# Fitting a helical minibinder to a PfkB-family carbohydrate kinase

The target is a carbohydrate kinase PfkB domain-containing protein from Bacillota, and the binder is a 67-residue minibinder.

Target sequence: MKTLVIGAAIIDIIMKIKRLPKSGEDILCSETVSTVGGCAYNVAGTLRGFGVDHDLFVPVGRGMYGDMIAGDLEKLGYQILIREEESDNGYCLCLVEEDGERTFITVKGAEGRFRPSWFEQLSQDAYDSIYVAGYQVCGASGRVISDWMAGAKDRMKEKRVFFAPGPVITDIDQAVMERILSVGPILHLNEKEAFDYAKQPSVEDCLRYLYGLNHNLVVVTMGASGTMYYDGSVMRQVPAYKTQVKDTIGAGDSHVAAMIAGYSKGLDTEQCVRLANRVASAIVSIQGPVMTGEMFEQQDFAPYILNGCSKHTNVEG

Starting binder: RAISERFRQMLIEMLREEIEEAARGDDDSEDSRWTREDLRDYIETLAKAFDLSEEERDSLKEIAERR

Predicted complex (target, then binder):
């Protein structure tokens, strides 16, 4: 049995600049790199690193960005399950200033418009774990994905369904959120997301509140303070792995992917969280440098990025 | 599918460090304290799950036995 990874692949266009331009300015970008990204793509990268069987269920559009994504996925050995013929994939401009500050501008594409017919090819019996990214359940895709989940509610409850709402947790339509929660997913979120949604005075109270909604494991990552989880009986804090940095770009994706990998291999919850803290720490310690074209080719950034993007074409085996 | 070599080395290094910290008592987590038995179970579970070699397993066992 496999993991189904539902979400997006997009193109991250990383641009090194001196500073953000003011309105009306024309500035020179010193270096640029394009690479495949997206939460589901990143989760898949970590699952590949662990050798965990999975299907990557992401739309591949028609156009330049879709062609780049298709080429990358095929090189990695994926079958393209979703081909969208009407539009291209989205992209994200990541503007990196000299001090390392990052600003993002996102252009949505095919990955934002899931179609019900795409799910018809899937067999529920093929999967014992499912990952769903919160970005994909905002907007038009939210009803499509949540209807598919709720329409197979009893089958979904027999699986480990991981739902990572992400920073958009408060932007998800209430009806969509209720349908997702009705299947009893494992909730995986960070401290800010937990407070923003649960609005409780402590992480512990947020965990209890959230458990009242999903009736399953709730996992809250807390950066340097590690990870707290609650399963309705046991509330436990697992300390961070020794390397600690506040900036956690990509760390959340690798953390939930490591938990999926651990469960698929028979680890219990505490073991999964300890593994996930280590994996997330490895990604944080790698992603310190300013991202330039030369640095991306010379640096071993984030295991899931290194396993899943065109950067791996320069590393054999 | 097999675990990648990079992830394998990450796991081995992690397990070495966990053993060393347990021996020193450096784990500060009051809510999630591991016993020696918990650590042994973790090592054995990961070794089986990700097909660590007999040499790798023996190396970790030797480090754990020194403690």
């Amino acid at each position: 049995m496999k993991t189904l990874v539902i979400g997006a692949a997009i193109i991250d266009i990383i641009m090194k600049i001196k500073r953000l331009p003011k309105s009306g300015e024309d500035i020179l970008c010193s270096e640029t790199v394009s690479t495949v990204g997206g939460c589901a793509y990143n989760v898949a990268g970590t699952l590949r690193g662990f050798g965990v069987d999975h299907d990557l269920f992401v739309p591949v559009g028609r156009g330049m960005y879709g062609d780049m994504i298709a080429g990358d996925l095929e090189k990695l050995g994926y079958q393209i399950l979703i081909r969208e013929e009407e539009s291209d994939n989205g992209y994200c401009l990541c503007l990196v200033e000299e001090d390392g500050e990052r600003t993002f501008i996102t252009v949505k594409g095919a990955e934002g418009r899931f179609r019900p017919s795409w799910f018809e090819q899937l067999s529920q019996d093929a999967y014992d774990s499912i990952y769903v990214a919160g970005y994909q359940v905002c907007g038009a895709s939210g009803r499509v994905i949540s209807d598919w989940m709720a329409g197979a509610k009893d089958r979904m409850k027999e699986k480990r369904v991981f739902f990572a709402p992400g920073p958009v947790i408060t932007d998800i339509d209430q009806a969509v959120m209720e349908r997702i929660l009705s299947v009893g997913p494992i909730l995986h979120l960070n401290e800010k997301e937990a407070f923003d949604y649960a609005k409780q005075p402590s992480v512990e109270d947020c965990l209890r509140y959230l458990y009242g909604l999903n009736h399953n494991l709730v996992v809250v990552t807390m950066g340097a303070s590690g990870t707290m989880y609650y399963d309705g009986s046991v509330m436990r804090q697992v300390p961070a792995y020794k390397t600690q940095v506040k900036d956690t770009i990509g760390a959340g994706d690798s953390h939930v992917a490591a938990m999926i990998a651990g469960y698929s291999k028979g680890l219990d919850t505490e073991q999964c969280v300890r593994l996930a803290n280590r994996v997330a720490s490895a990604i944080v310690s790698i992603q310190g440098p300013v991202m330039t074209g030369e640095m991306f080719e010379q640096q071993d950034f984030a295991p899931y990025i290194l396993n899943g993007c065109s950067k791996h074409t320069n590393v054999e085996g | 599918r097999a675990i990648s070599e990079r992830f394998r080395q990450m796991l081995i290094e992690m397990l070495r460090e966990e053993i060393e910290e347990a021996a020193r008592g450096d784990d500060d987590s009051e809510d999630s304290r591991w016993t020696r038995e918990d650590l042994r179970d973790y090592i054995e579970t990961l070794a089986k799950a990700f097909d660590l070699s007999e040499e790798e397993r023996d190396s970790l066992k030797e480090i754990a036995e020194r403690r």

The site is largely helical. Target F50, L267, L275 and V279 offer a nonpolar surface, G49 offers backbone for hydrogen bonding, and Y241, Q271, R274 and R278 supply polar partners. The binder covers it with an N-terminal loop and two helices. All structures and binding effects described here are computed, not measured.

Each trial mutates the current lead, initially the starting binder.

## 1. R6→I/D31→H

According to the prediction, the R6→I/D31→H variant binds far worse than the current lead. Binder R6, in helix 1, forms a salt bridge with target D300, while loop residue D31 has no steady partner. Isoleucine cannot pair with a carboxylate, which may matter, but the variant has no reliable placement in which to check this. Neither mutation is kept.

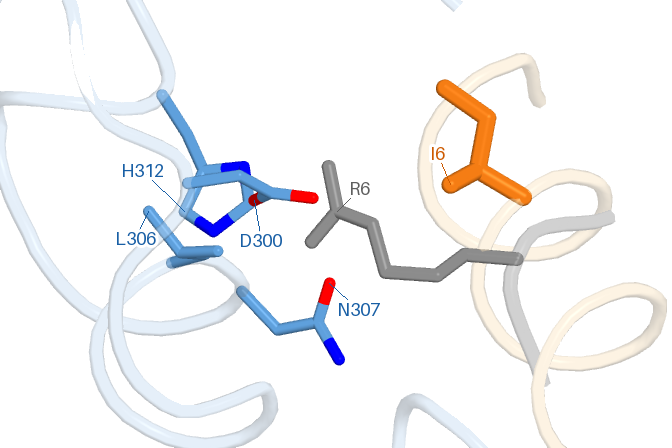
R6→I overlaid on the earlier pose near target D300, L306, N307 and H312, with the old side chain gray, the new one orange and target residues blue. Each close-up shows one of several predicted models, with close polar atoms joined by dashes; some don't hold up in repeat predictions, and the text doesn't count them.

## 2. I3→V/E17→R

I3→V/E17→R is likely a major setback, and the lead stands. In the binder's N-terminal loop, I3 rests against target F50; in helix 1, E17 hydrogen-bonds to target Y241. Valine shortens the first side chain, and arginine brings positive charge near target R278. Either could explain why no credible complex emerges.

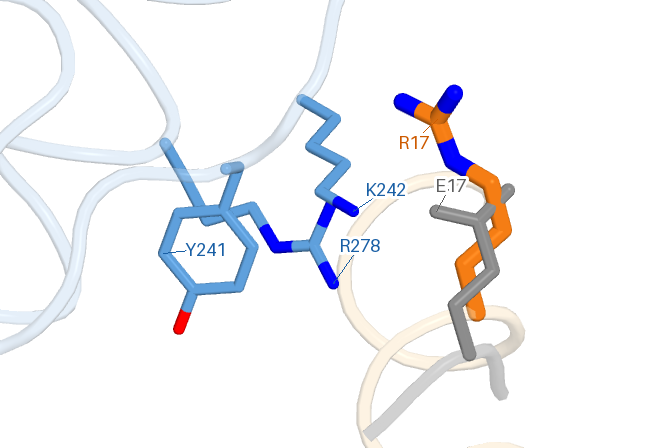
E17→R beside target Y241, K242 and R278.

## 3. F7→G/W34→F

F7→G/W34→F leaves the binder's predicted hold far looser than the lead's, and is discarded. Binder F7, in helix 1, spreads its ring over target T46, G49 and F50, while loop residue W34 lies against target R274. Glycine removes the F7 ring and tends to destabilize helices, a plausible double cost, though the smaller aromatic at 34 may contribute.

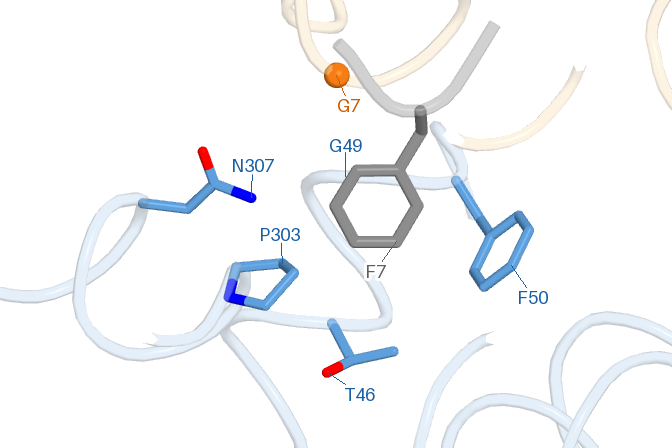
F7→G overlaid on the earlier pose at target T46, G49 and F50.

## 4. F7→G/E17→M/I43→V

With F7→G/E17→M/I43→V, the modelled complex seems much more loosely bound. The binder again loses the F7 ring, and methionine is a poor substitute for E17 in the hydrogen bond to target Y241. I43, in binder helix 2, makes no steady target contact. Suspicion falls on the recurring glycine, although it is not tested alone. The lead is unchanged.

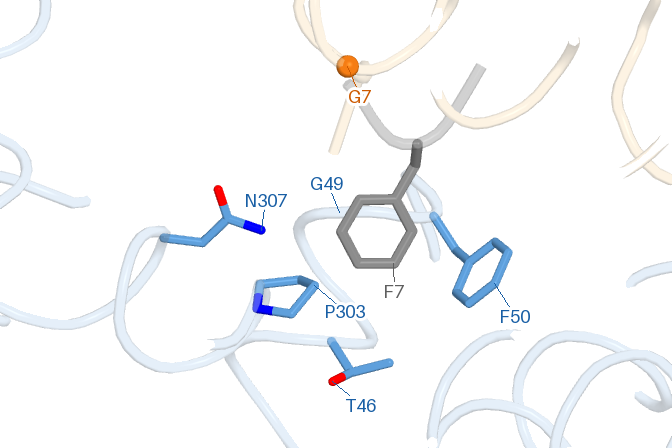
F7→G superimposed on the earlier pose, with target T46, G49, F50, P303 and N307.

## 5. R1→S/A2→P/W34→F

The model suggests that R1→S/A2→P/W34→F leaves affinity far lower than before. In the lead, binder R1 lies against target G51, A2 grazes the same residue, and W34 meets target R274. Serine offers less surface, and proline may constrain the N-terminal loop unfavorably, but the variant's position is too uncertain to tell. It is set aside.

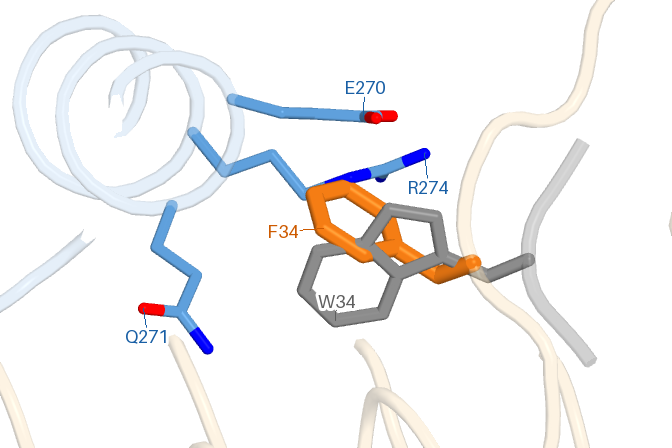
W34→F overlaid on the earlier pose near target E270, Q271 and R274.

## 6. M14→V/D27→R/A49→I

All told, the M14→V/D27→R/A49→I variant is expected to bind much more weakly, and is dropped. Binder M14 reaches from helix 1 to target Y241 and R278, A49 in helix 2 meets target K265, and loop residue D27 has no steady partner. Valine may be too short for the first contact and isoleucine too bulky for the second. Both are also β-branched, and favor helices less than the residues they replace.

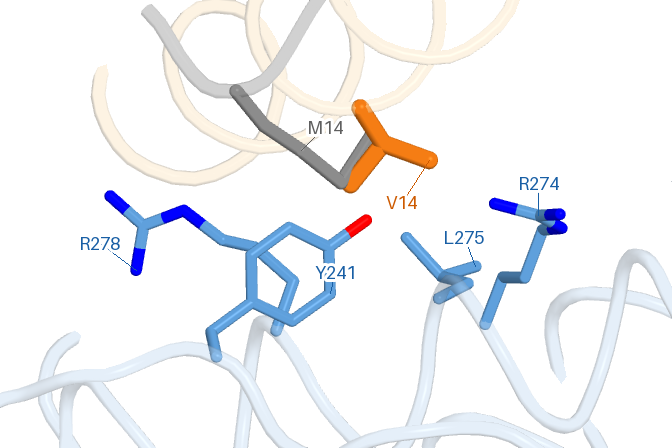
M14→V among target Y241, R274, L275 and R278.

## 7. R6→L/D31→E

According to the prediction, R6→L/D31→E binds far worse than the lead, which stays. Leucine suits a helix, and glutamate preserves the charge in the binder's loop, yet no dependable pose results. As in trial 1, removing the salt bridge from binder R6 to target D300 is a reasonable suspect, though position 31 changes both times.

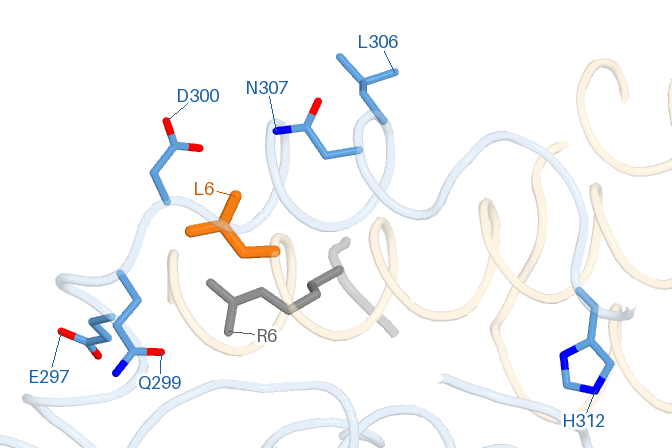
R6→L near target E297, Q299 and D300.

## 8. R1→K/I3→K/L11→I

R1→K/I3→K/L11→I is likely a severe setback, and is not retained. Lysine conserves the charge of binder R1 beside target G51, but at position 3 it puts a charge where isoleucine covers target F50. Binder L11, in helix 1, touches the same ring, so two mutations may disturb one nonpolar patch.

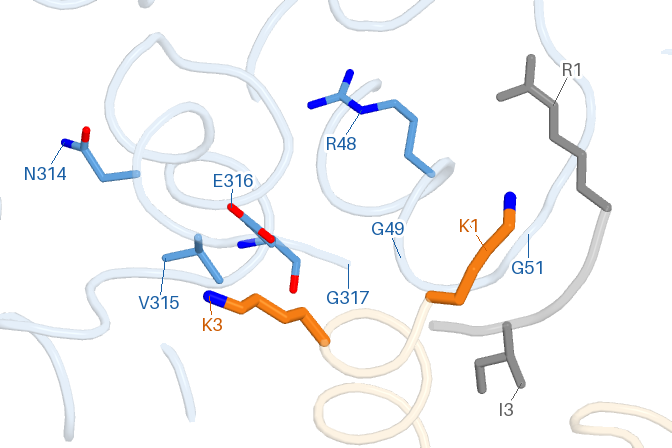
I3→K/R1→K overlaid on the earlier pose near target R48, G49 and G51.

## 9. R24→E/S29→G/W34→F

R24→E/S29→G/W34→F leaves the computed hold looser, so the lead remains. Binder position 24, in helix 1, has no steady target contact either way. Glycine gives up the loop contact of S29 with target P239, while F34 still meets target R274.

The binder shifts, bringing its E18 against target Y241 but breaking three polar links: R6 to target D300, E17 to Y241 and D41 to Q271. Because F34 permits a defined complex here, its companion mutations probably contribute to the larger losses in trials 3 and 5.

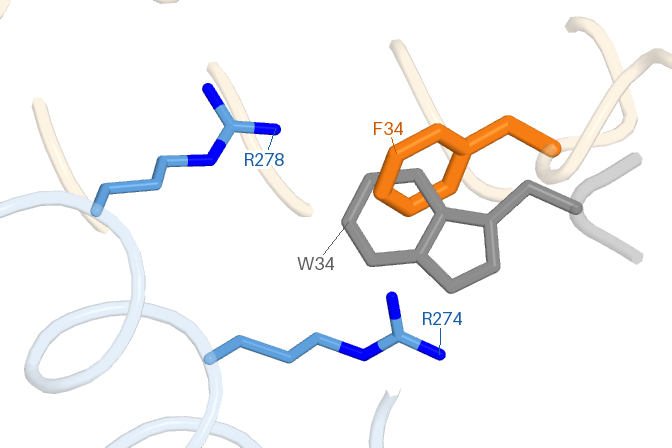
W34→F beside target R274 and R278, with the old binder overlaid on the new pose.

## 10. R1→G/M14→L/F50→L

With R1→G/M14→L/F50→L, the predicted complex seems more loosely bound. Binder G1 makes a backbone hydrogen bond with target G51, and L14 meets target A282 instead of Y241 and R278. In helix 2, the binder's own F50 lies against target F50 and K265, whereas leucine only brushes the target ring.

The pose moves, adding contacts with target Y241, Q271 and L267, but binder S4 and E17 each lose a hydrogen bond and F7 leaves target T46. These losses apparently outweigh the gains, and the lead is retained.

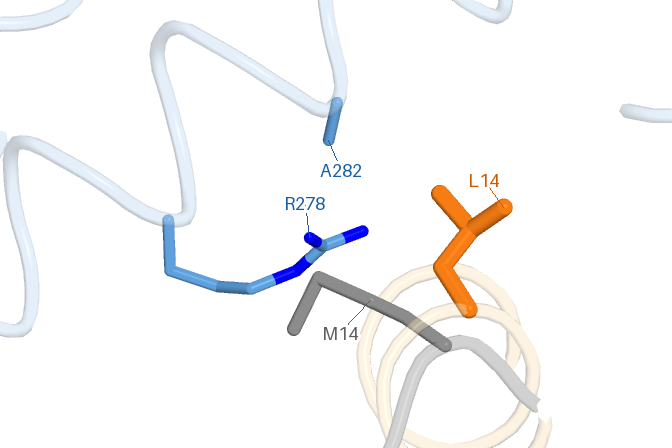
M14→L near target R278 and A282, with the old binder overlaid on the new pose.

## 11. R6→Y/L11→N/E13→N

The model suggests that R6→Y/L11→N/E13→N leaves affinity much lower than before. All three lie in binder helix 1. Tyrosine cannot keep the salt bridge to target D300, N11 puts a polar amide where leucine meets target F50, and N13 removes a charge that lightly touches target Y241 and R278. Without a trustworthy pose, the costs are hard to apportion. None is kept.

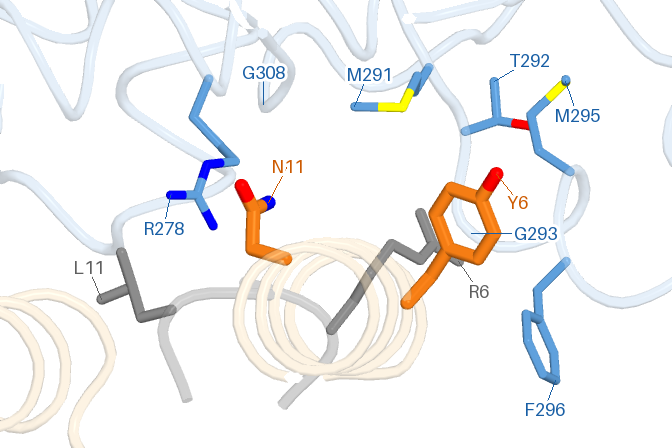
R6→Y/L11→N with target R278, M295 and F296.

## 12. M14→V/F50→Y

All told, the M14→V/F50→Y variant is predicted to bind far more weakly, and is rejected. Valine again shortens the binder's reach toward target Y241 and R278. Tyrosine keeps the ring at binder position 50 but adds a hydroxyl, which may be costly to bury near target F50, L267 and L275.

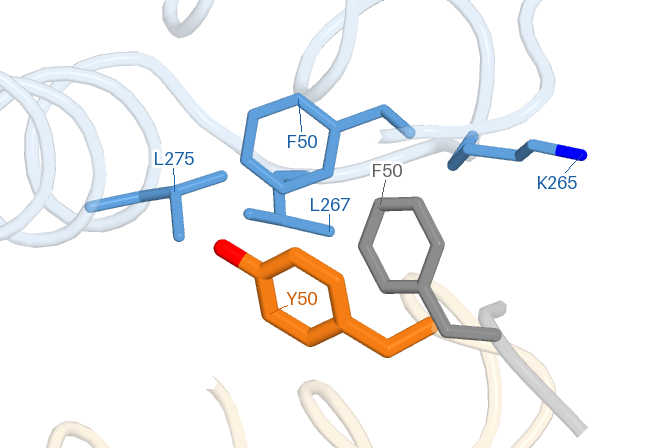
Binder F50→Y overlaid on the earlier pose among target F50, K265, L267 and L275.

## 13. E5→P/L46→F

E5→P/L46→F is likely an improvement, and becomes the current lead. In binder helix 2, L46 touches target L267, while the larger phenylalanine spans both L267 and Q271. Position 5 has no steady target contact, but lies at the start of helix 1, where proline is often well tolerated.

The pose shifts and binder M14 gains target L275. Meanwhile R6 loses its salt bridge to target D300, W34 its contact with R274, and D41 its hydrogen bond to Q271, so these appear dispensable in this arrangement. Broader packing, a stiffer helix start, or both may account for the gain.

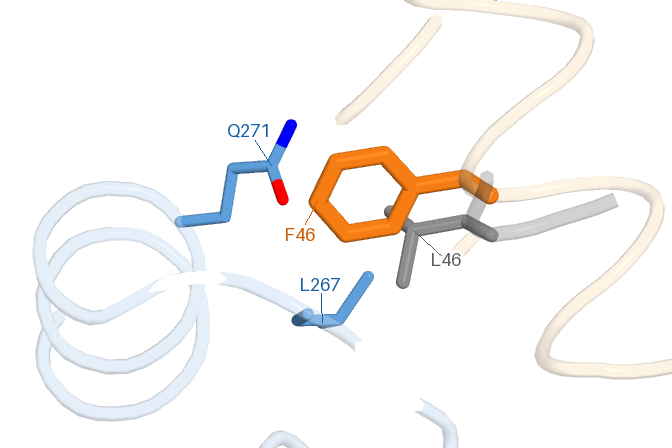
L46→F beside target L267 and Q271.

## 14. A2→L/Y42→V/F46→K

A2→L/Y42→V/F46→K leaves the predicted hold far looser than the new lead's, and is discarded. Binder A2 only skims target F50 and G51, as Y42 in helix 2 does target R274. F46 is more fully engaged, so exchanging its ring for a charge beside target L267 is the likeliest cost, though the other mutations may add to it.

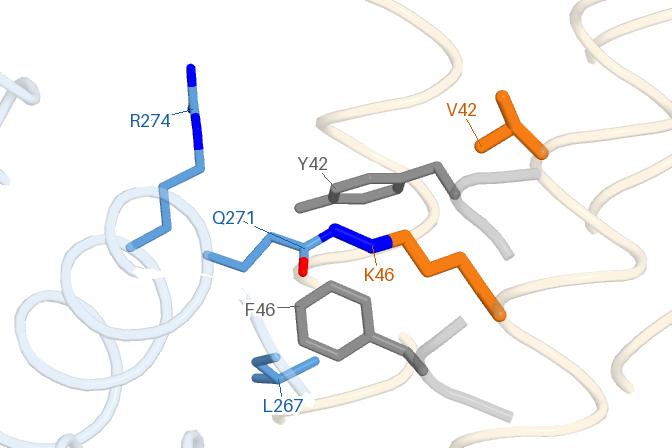
F46→K/Y42→V near target L267, Q271 and R274.

## 15. I3→H/M10→Y

With I3→H/M10→Y, the modelled complex seems far more loosely bound, and the lead stands. Binder M10, in helix 1, nestles among target F50, R278, V279 and A282. A rigid tyrosine may not fit where flexible methionine does, and histidine is a more polar partner for target F50 than binder I3.

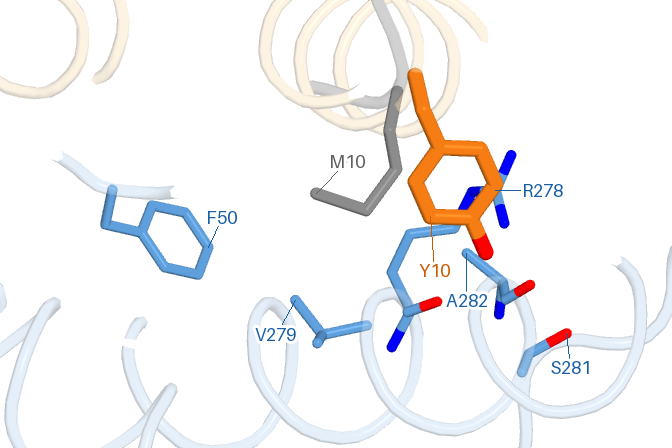
M10→Y overlaid on the earlier pose among target F50, R278, V279 and A282.

## 16. M10→D/E17→Q/T45→N

The model suggests that M10→D/E17→Q/T45→N leaves affinity far lower than before. Aspartate brings a charge into the largely nonpolar surroundings of binder M10, probably at a desolvation cost that target R278 cannot repay. Glutamine may alter the E17 hydrogen bond to target Y241, while T45, in binder helix 2, only grazes target L267 and Q271. The lead is unchanged.

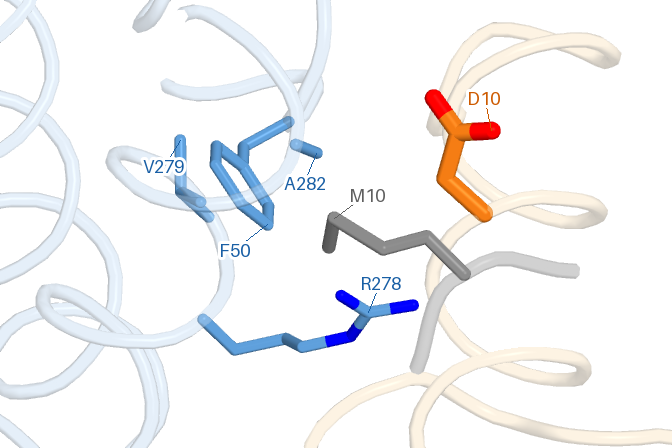
M10→D with target F50, R278, V279 and A282.

## 17. S4→T/M10→I/L11→V

All told, the S4→T/M10→I/L11→V variant is predicted to bind more strongly, and takes the lead. In the binder's N-terminal loop, T4 preserves serine's packing and both hydrogen bonds with target G49. I10 keeps only target A282 of methionine's four partners, and V11 lightly touches target F50 and L275, where leucine brushes just L275. Binder F50 gains target L267, while A49 loses target K265.

These contacts do not clearly explain the gain. Isoleucine is, however, compact and nonpolar, which may distinguish it from tyrosine and aspartate at position 10.

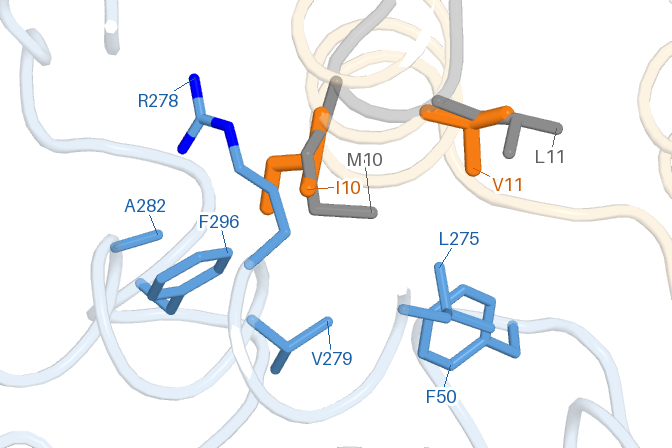
M10→I/L11→V among target F50, L275, R278, V279, A282 and F296.

## What the target wants from a binder

The best design carries S4→T/E5→P/M10→I/L11→V/L46→F. Its interface is confidently modelled, and it is predicted to bind far better than the starting binder.

Final binder: RAITPRFRQIVIEMLREEIEEAARGDDDSEDSRWTREDLRDYIETFAKAFDLSEEERDSLKEIAERR

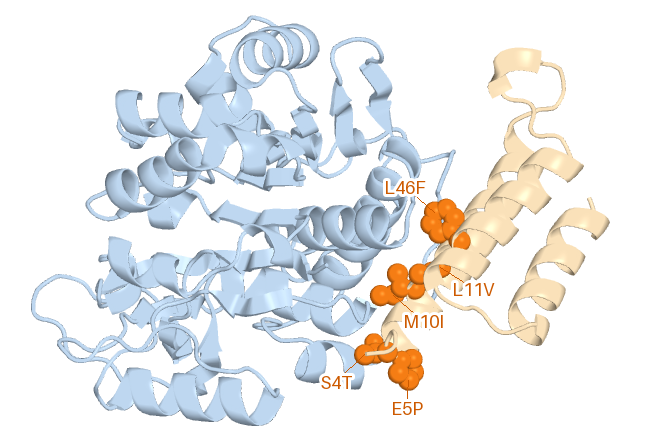
The final complex, with the target pale blue, the binder pale orange and side chains that differ from the start as orange spheres.

The predictions favor a nonpolar center built around three binder phenylalanines. F7 covers target T46, G49, F50 and F296; F46 meets target L267 and Q271; and binder F50 lies against target F50, K265, L267 and L275. Aliphatic side chains at binder positions 3, 10 and 11 accompany them, with a long, flexible M14 reaching target Y241, L275 and R278.

At the edges, they favor a small hydroxyl-bearing residue at binder position 4 for the backbone of target G49, and acidic residues facing the target's arginines. In the final model, binder E13 and E17 pair with target R278, while E18 pairs with target R274 and hydrogen-bonds to Y241.

Because the mutations come in groups, warnings about single positions remain inferences. The predictions disfavor variants that put charged or polar groups at binder positions 3, 10, 11 or 46, strip the ring from F7, shorten M14, reverse the charge of E17, or replace binder F50 with leucine or tyrosine.